# Fitting a nanobody to a helical surface of a DUF3717 protein

A surface that mixes greasy and charged side chains poses two problems at once. A binder must cover the nonpolar groups closely enough to exclude water, while leaving each nearby charge either solvated or paired. The largely helical site considered here, on a DUF3717 domain-containing protein from Burkholderia, is such a surface.

Target sequence: MEASVVSIEQVEAAINAWRARRPSTDGDAKLCREARLLAEPYAWMIMNRQAQIALAALTDEQRTALDGRSV

Starting nanobody (VHH): QVQLVESGGGLVQAGGSLRLSCAASGSISSFYIVGWYRQAPGKQRELVATITSEGVTGYADSVKGRFTISRDNAKNTVYLQMNSLKPEDTAVYYCRHTLGFTRNGPSYWGQGTQVTVSS

Computed backbone of the complex, before any changes:
Amino acid sequence: MEASVVSIEQVEAAINAWRARRPSTDGDAKLCREARLLAEPYAWMIMNRQAQIALAALTDEQRTALDGRSV
Amino acid sequence: QVQLVESGGGLVQAGGSLRLSCAASGSISSFYIVGWYRQAPGKQRELVATITSEGVTGYADSVKGRFTISRDNAKNTVYLQMNSLKPEDTAVYYCRHTLGFTRNGPSYWGQGTQVTVSS
């Protein structure tokens, strides 16, 4: 049975993995599509001081990105 | 050091619209998050909308479809467009600006702007 929640550490790790896999060539802060999808729940969790988010609160695309699969 | 100036609050009838502005100056990071929060009398401050330096937005369920957060990078200003206002939206609205995408980084708050929605 898959966990029903995702931690902020898991979201952060997924974003960093995408940043390493698809780095920006411009030397700026631009994120690939998968990292941008995860940036929404990540930013919300930071600003709302949430350590976890329900897996059901993520869209299908966000869950795909979280799993490391291209969207 | 970041300074924030909020504006755009006021009194409006239910169903009306207001646009709040949060103008930032000072040492702004290439990476940041801006949030709009609100606090009604006797209630806890709650997050209503976020926007990142890359334009990624998020909303509380209570405001989705009615509120839109946006930014103008040239002016270092973040806006909250509030449509279809309800008496329940009455609150002091605050903007918060972070330096970086970090859980414990420094952040700055505006002074607050009052929004009052009459029935």

Residues are numbered sequentially along each chain, without an antibody numbering scheme. All structures and binding outcomes below are computed, and none has been measured. Each step makes one or two substitutions in the working design, the best nanobody so far, and is compared with it.

## The loops around the target's Met47

Step 1 is Gly58Ala, in CDR2, where the glycine only grazes the target's Glu40 and Trp44. Computed binding goes down, and the glycine stays. The nanobody shifts, bringing Ala58 against the target's Met47 while binder Ile33 loses target Ala43, Ile46 and Met47. The new methyl contact is probably poor compensation for that loss.

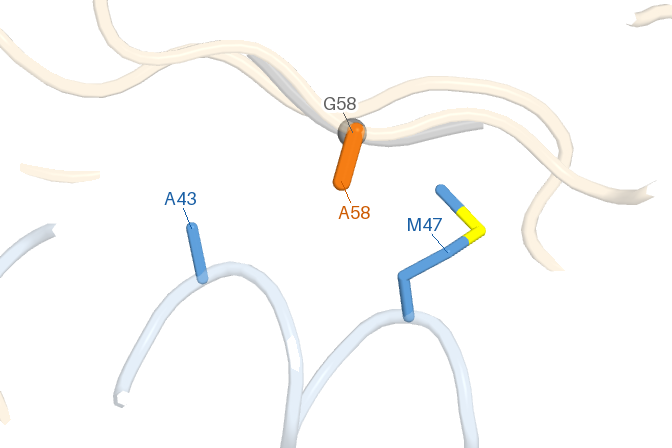
Gly58Ala near target Ala43 and Met47, with the old binder laid onto the new pose; in close-ups the old side chain is gray, the new one orange and the target's residues blue. Each close-up shows one of several predicted models, with close polar atoms joined by dashes; the text follows the consensus of the predictions, so the two can differ.

Step 2 combines Val34Thr + Thr102Ser. Val34 in CDR1 brushes the target's Met47, and Thr102 in CDR3 brushes its Ile46. The pair is predicted to be harmful and is dropped. Thr34 has no steady contact, and Ser102 lies loosely by target Glu12 and Tyr42. The pose moves, with binder Tyr32 meeting target Arg19, Ala29 and Leu31 as Ile33 leaves its patch. The contacts do not explain why such small changes move it.

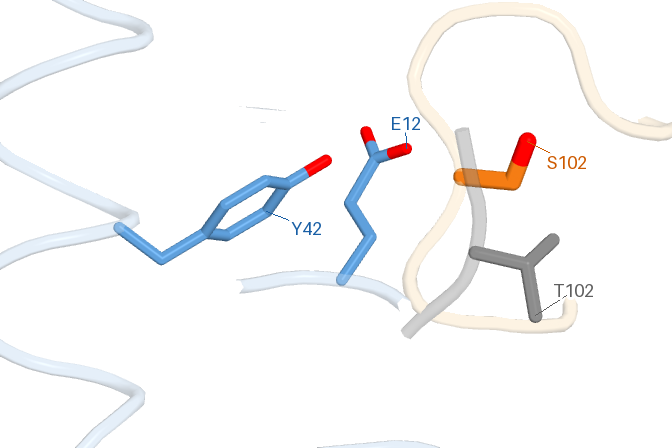
Thr102Ser with target Glu12 and Tyr42, the old binder laid onto the new pose.

Step 3, Thr98His, alters a CDR3 residue that rests on the target's Met47. The modelled interface improves, and His98 enters the working design. The imidazole reaches target Ile46 as well as Met47, and binder Phe101 gains contact with target Leu31. A flat ring plausibly covers the two neighboring nonpolar side chains better than a short threonine can.

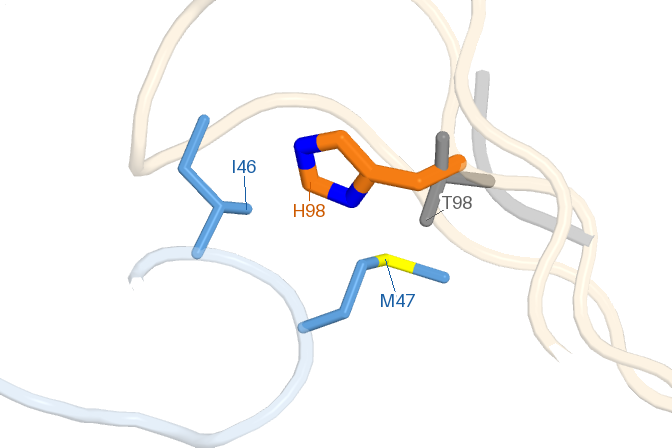
Thr98His with target Ile46 and Met47.

Step 4 makes Thr102Ser alone, at a threonine now lightly touching the target's Tyr42 and Ile46. Computed binding is essentially unchanged, so Thr102 remains. The serine backbone forms a hydrogen bond to target Tyr42, but binder Phe101 loses its packing there and binder Phe31 loses target Ala29. Gain and losses may simply cancel.

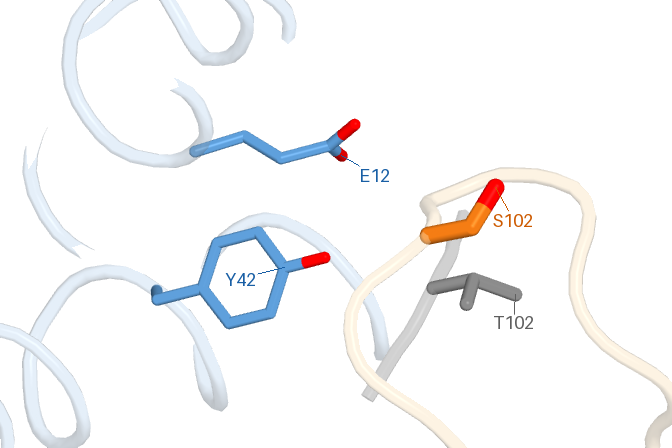
Thr102Ser beside target Glu12 and Tyr42.

Step 5 introduces Ile33Tyr in CDR1, where isoleucine nestles among the target's Ala43, Ile46 and Met47. The variant is predicted to bind much more weakly and is discarded. Tyr33 instead contacts target Tyr42 and hydrogen-bonds to it, in a shifted pose that breaks the bond from framework Tyr37 to the backbone of target Met47. The ring is probably too large for the space that isoleucine fills.

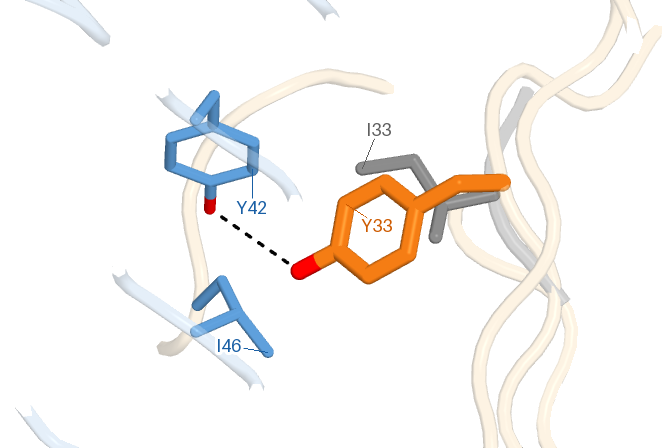
Ile33Tyr with target Tyr42 and Ile46, the old binder laid onto the new pose.

Step 6, His98Arg, replaces the ring spanning the target's Ile46 and Met47. Computed binding falls sharply, and His98 is retained. Arginine keeps Met47 but gives up Ile46, and binder Phe31 loses target Leu31. Threonine also lacked the Ile46 contact, so a further cost is likely, perhaps that of placing an unpaired positive charge against a nonpolar surface.

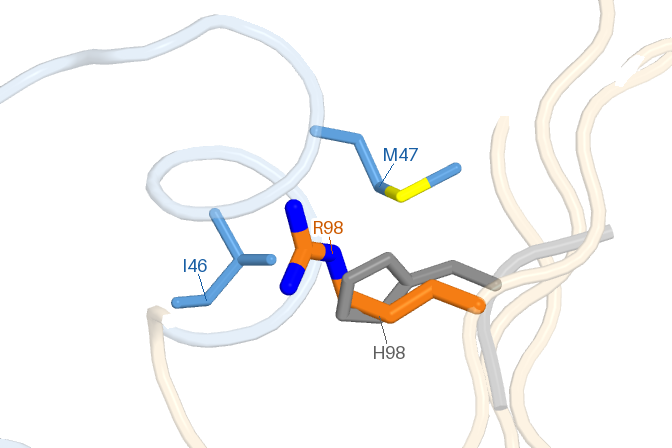
His98Arg with target Ile46 and Met47.

## CDR2, CDR1 and the target's Arg19 to Trp44 stretch

Step 7 pairs Val56Asp + Gly58Tyr in CDR2. Val56 lies against the target's Ala39 and Glu40, while Gly58 skims its Glu40 and Trp44. The pair is predicted to be neutral and is not adopted. Asp56 sits close to the like charge of target Glu40. Tyr58 leans on target Trp44, which binder Leu47 and Thr50 no longer contact. Aromatic packing might offset these costs, but the two effects cannot be separated.

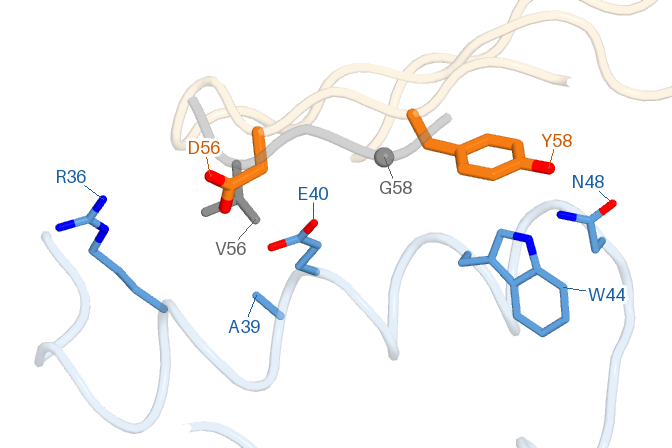
Val56Asp + Gly58Tyr with target Arg36, Ala39, Glu40, Trp44 and Asn48.

Step 8 is Val56Ile, at the same valine over the target's Ala39 and Glu40. Computed binding holds level, and valine stays. Isoleucine keeps both contacts and extends to target Arg36, while binder Phe101 loses target Leu31. The position appears to have room for an extra carbon without profiting from it.

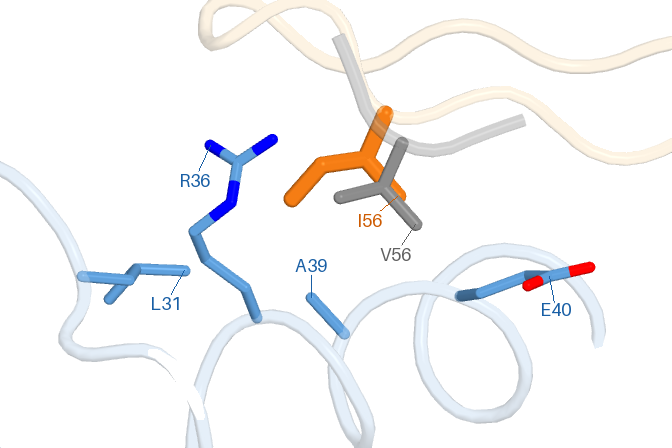
Val56Ile with target Leu31, Arg36, Ala39 and Glu40.

Step 9 makes Phe31Leu in CDR1, where the phenyl ring contacts the target's Arg19, Ala29 and Leu31. This variant is predicted to bind more tightly and becomes the working design. Yet the new leucine only grazes target Arg19, and binder Phe101 loses target Leu31. The contacts do not account for the gain, although a smaller side chain may let the rest of the interface settle more easily.

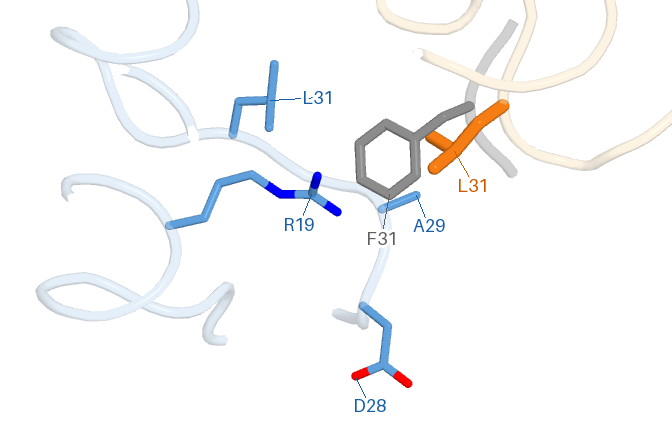
Phe31Leu with target Arg19, Asp28, Ala29 and Leu31.

Step 10 combines Ile33Arg + Glu54Trp. Ile33 occupies the target's Ala43, Ile46 and Met47 patch. Glu54, in CDR2, lies along target Lys30 and Leu31, hydrogen-bonds to the Leu31 backbone, and holds target Arg36 through a salt bridge and a backbone hydrogen bond. The pair is computed to be strongly unfavorable and is rejected. No reliable arrangement of the complex emerges, so new contacts cannot be assigned. Putting a charge at a greasy patch or removing a salt bridge could each be responsible.

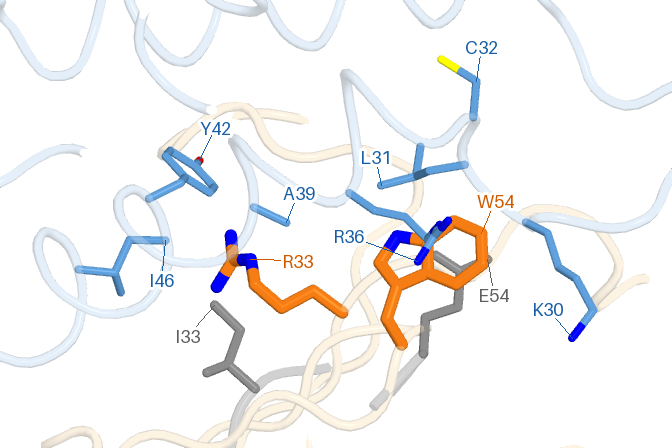
Ile33Arg + Glu54Trp with target Lys30, Leu31, Cys32, Arg36, Ala39, Tyr42 and Ile46.

Step 11, Ile33Phe, changes only the residue held by the target's Ala43, Ile46 and Met47. The modelled interface deteriorates severely, so Ile33 is kept. Like tyrosine, phenylalanine ends up on target Tyr42 in a displaced pose. Binder Tyr37 loses its hydrogen bond, and binder Leu47 leaves target Trp44 and Asn48. Since this ring has no hydroxyl, aromatic bulk is the likely problem in both cases.

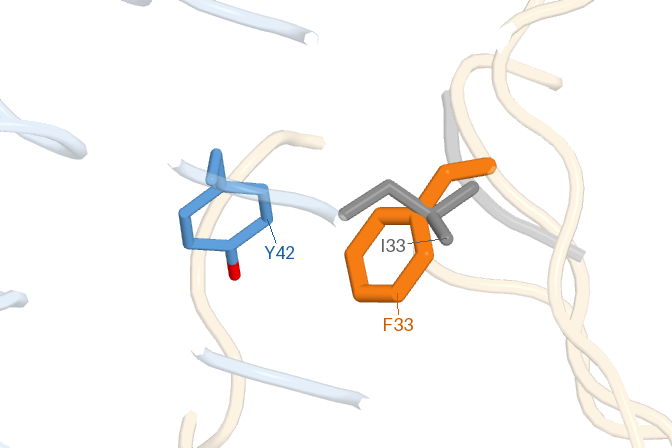
Ile33Phe with target Tyr42, the old binder laid onto the new pose.

## CDR3 and its neighbors along the target's Tyr42 to Met47 helix

Step 12 makes Arg96Val + Thr102Val in CDR3. Arg96 touches the target's Met47 and hydrogen-bonds to its backbone, while Thr102 lies loosely by target Tyr42 and Ile46. The changes are predicted to be harmless but bring no gain, and neither is kept. Val96 preserves the packing without the hydrogen bond, Val102 remains peripheral, and binder Arg103 loses its packing with target Glu9. The Arg96 hydrogen bond seems dispensable in this combination.

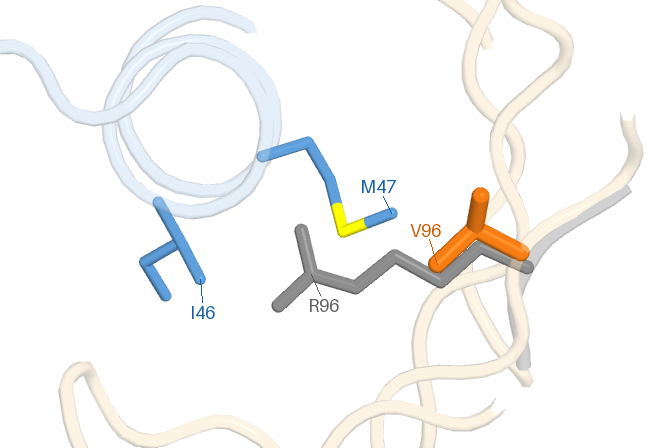
Arg96Val with target Ile46 and Met47.

Step 13, Phe101Trp, enlarges a CDR3 ring that sits against the target's Ile15, Ala39 and Tyr42. Weaker binding is predicted, and phenylalanine stays. Trp101 retains Ala39 and Tyr42 and adds a backbone hydrogen bond to the latter, but it loses Ile15. Binder Arg103 again loses its packing with target Glu9. The larger indole may be awkward to accommodate here.

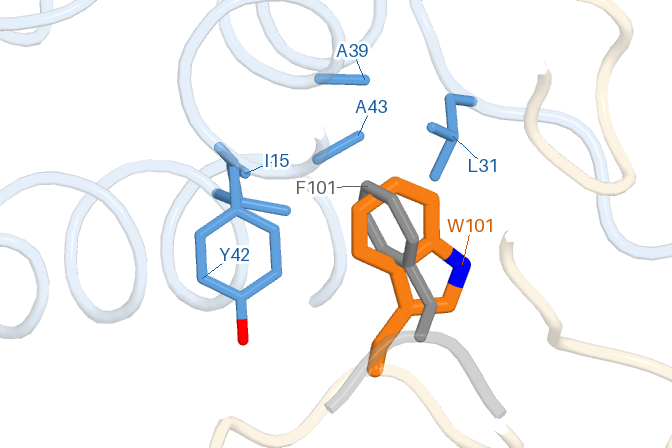
Phe101Trp with target Ile15, Leu31, Ala39, Tyr42 and Ala43.

Step 14 is Val34Glu, at the CDR1 valine that brushes the target's Met47. Computed binding hardly moves, and the substitution is left behind. Glutamate makes the same marginal contact, suggesting that this side chain contributes little directly. Lost hydrophobicity at position 34 is therefore an unconvincing explanation for step 2.

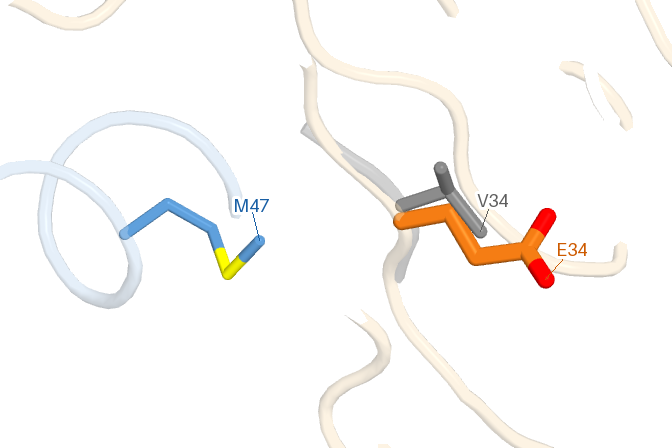
Val34Glu near target Met47.

Step 15 joins Thr57Tyr + Phe101Gly. Thr57 in CDR2 only skims the target's Glu40, whereas Phe101 contacts its Ile15, Ala39 and Tyr42. The modelled interface is about as good as before, and the working design stands. Tyr57 stays marginal, and Gly101 retains just a faint contact with target Tyr42. The contacts do not explain why removing a whole ring is tolerated, but in this pairing excess bulk at 101 is evidently not mirrored by a penalty for too little.

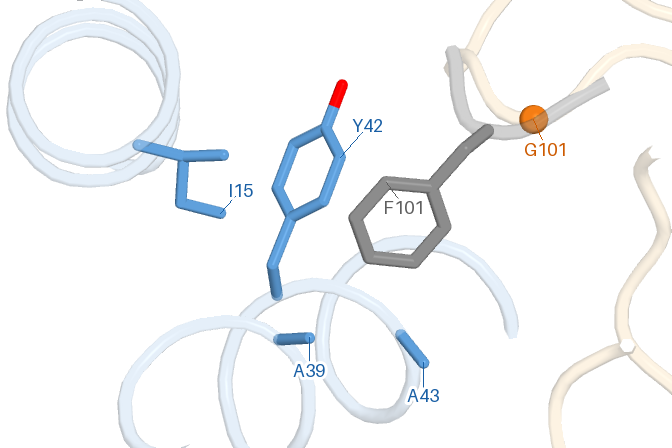
Phe101Gly with target Ile15, Ala39, Tyr42 and Ala43.

Step 16 makes Gly35Ala + Arg96His. Gly35 in CDR1 barely reaches the target's Met47, while Arg96 lies against it and bonds to its backbone. The combination is computed to be unfavorable and is set aside. Both new side chains touch Met47, and the hydrogen bond disappears. Because Val96 also lacked that bond without a net penalty, crowding around the methionine is a more plausible cause, though neither substitution can be singled out.

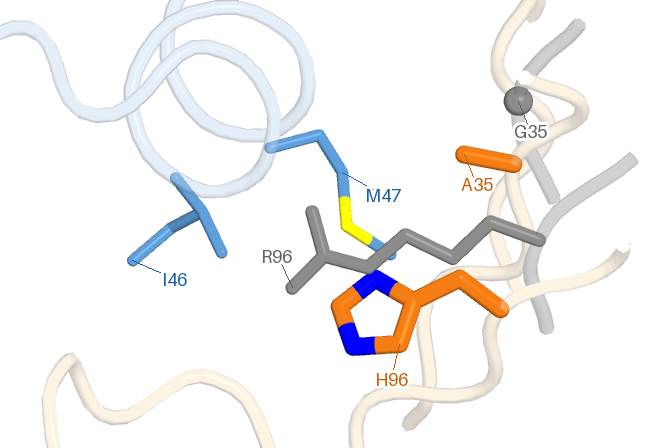
Gly35Ala + Arg96His with target Ile46 and Met47.

## Around the target's Glu40, Tyr42 and Trp44

Step 17 introduces Gly55Asp + Gly58Lys in CDR2. Gly55 has no steady target contact, and Gly58 just skims the target's Glu40 and Trp44. Computed binding goes up, and both substitutions join the working design. Asp55 remains out of contact, while Lys58 lies along both target residues and forms a salt bridge with Glu40. Binder Glu54 gains a hydrogen bond to the backbone of target Lys30, and the backbone of binder Thr102 gains one to target Tyr42. Lysine offers a long nonpolar stem and a complementary charge, both of which alanine lacks. That is a reasonable explanation, but Asp55 may also contribute by shaping the loop.

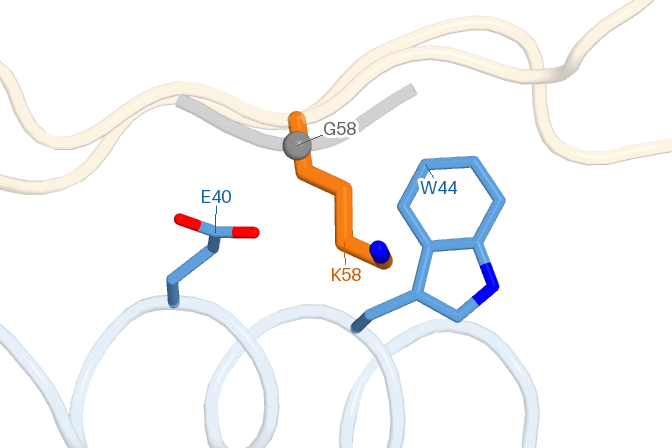
Gly58Lys with target Glu40 and Trp44.

Step 18 returns to Thr102Ser, now that the threonine backbone bonds to the target's Tyr42. The substitution is predicted to make no appreciable difference, and Thr102 stays. Serine preserves the hydrogen bond, as expected for an interaction that does not use the side chain.

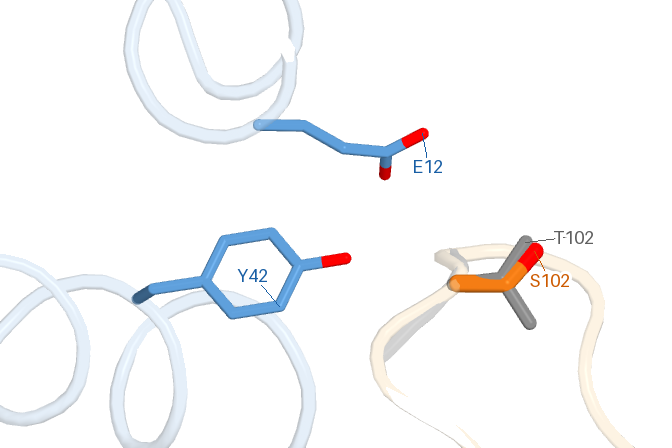
Thr102Ser alongside target Glu12 and Tyr42.

Step 19 combines Ile33Met + Thr50Val. Ile33 contacts the target's Ala43, Ile46 and Met47, and Thr50 in CDR2 contacts its Trp44 and Met47. The variant is predicted to bind more weakly and is not kept. Both replacements retain those contacts, and Met33 also reaches target Tyr42. However, the backbones of binder Phe101 and Thr102 lose their hydrogen bonds to Tyr42, and binder Val56 loses target Arg36. The longer methionine may disturb the neighboring CDR3, although an effect of Val50 cannot be excluded.

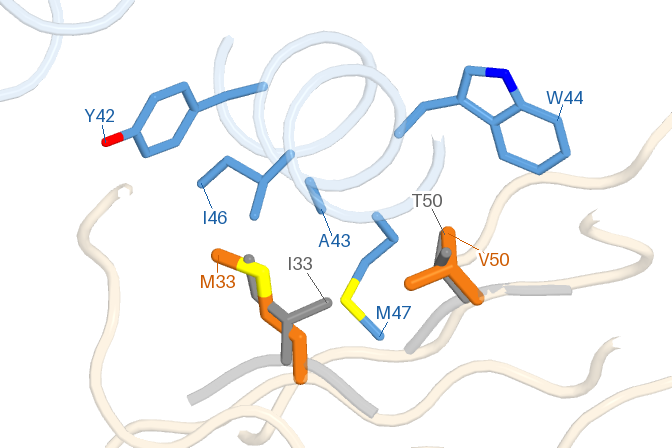
Ile33Met + Thr50Val with target Tyr42, Ala43, Trp44, Ile46 and Met47.

## The whole interface

The best design is the one from step 17, carrying Phe31Leu + Gly55Asp + Gly58Lys + Thr98His. It is predicted to bind far more tightly than the starting nanobody, and its interface is modelled with confidence.

Final sequence: QVQLVESGGGLVQAGGSLRLSCAASGSISSLYIVGWYRQAPGKQRELVATITSEDVTKYADSVKGRFTISRDNAKNTVYLQMNSLKPEDTAVYYCRHHLGFTRNGPSYWGQGTQVTVSS

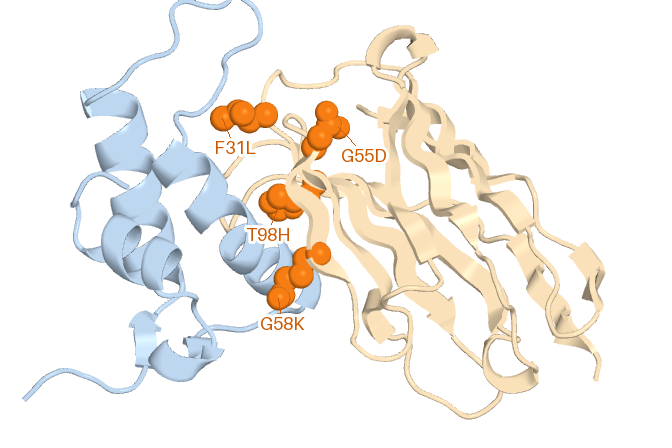
The whole final complex, with the target pale blue, the binder pale orange and the side chains that differ from the start as orange spheres.

The predictions favor a close, uncrowded fit around the target's Ala43, Trp44, Ile46 and Met47. Binder position 33 does best with a compact, branched isoleucine, and position 98 with a histidine that spans target Ile46 and Met47. Binder Tyr37, Leu47, Thr50, Ala60 and Arg96 complete this core, although most were not tested individually.

Around the core, the favored design pairs charges: binder Glu54 with target Arg36, binder Lys58 (introduced together with Asp55) with target Glu40, and binder Arg103 with target Glu9. The CDR3 backbone bonds to target Tyr42. Leucine is preferred to phenylalanine at binder position 31, while positions 34, 56 and 102 tolerate some variation.

The predictions argue against aromatic rings at binder position 33, arginine at 98, tryptophan at 101 and alanine at 58. Above all, they disfavor changes that displace the nanobody from the target's Ala43, Ile46 and Met47 patch, even when new contacts form elsewhere.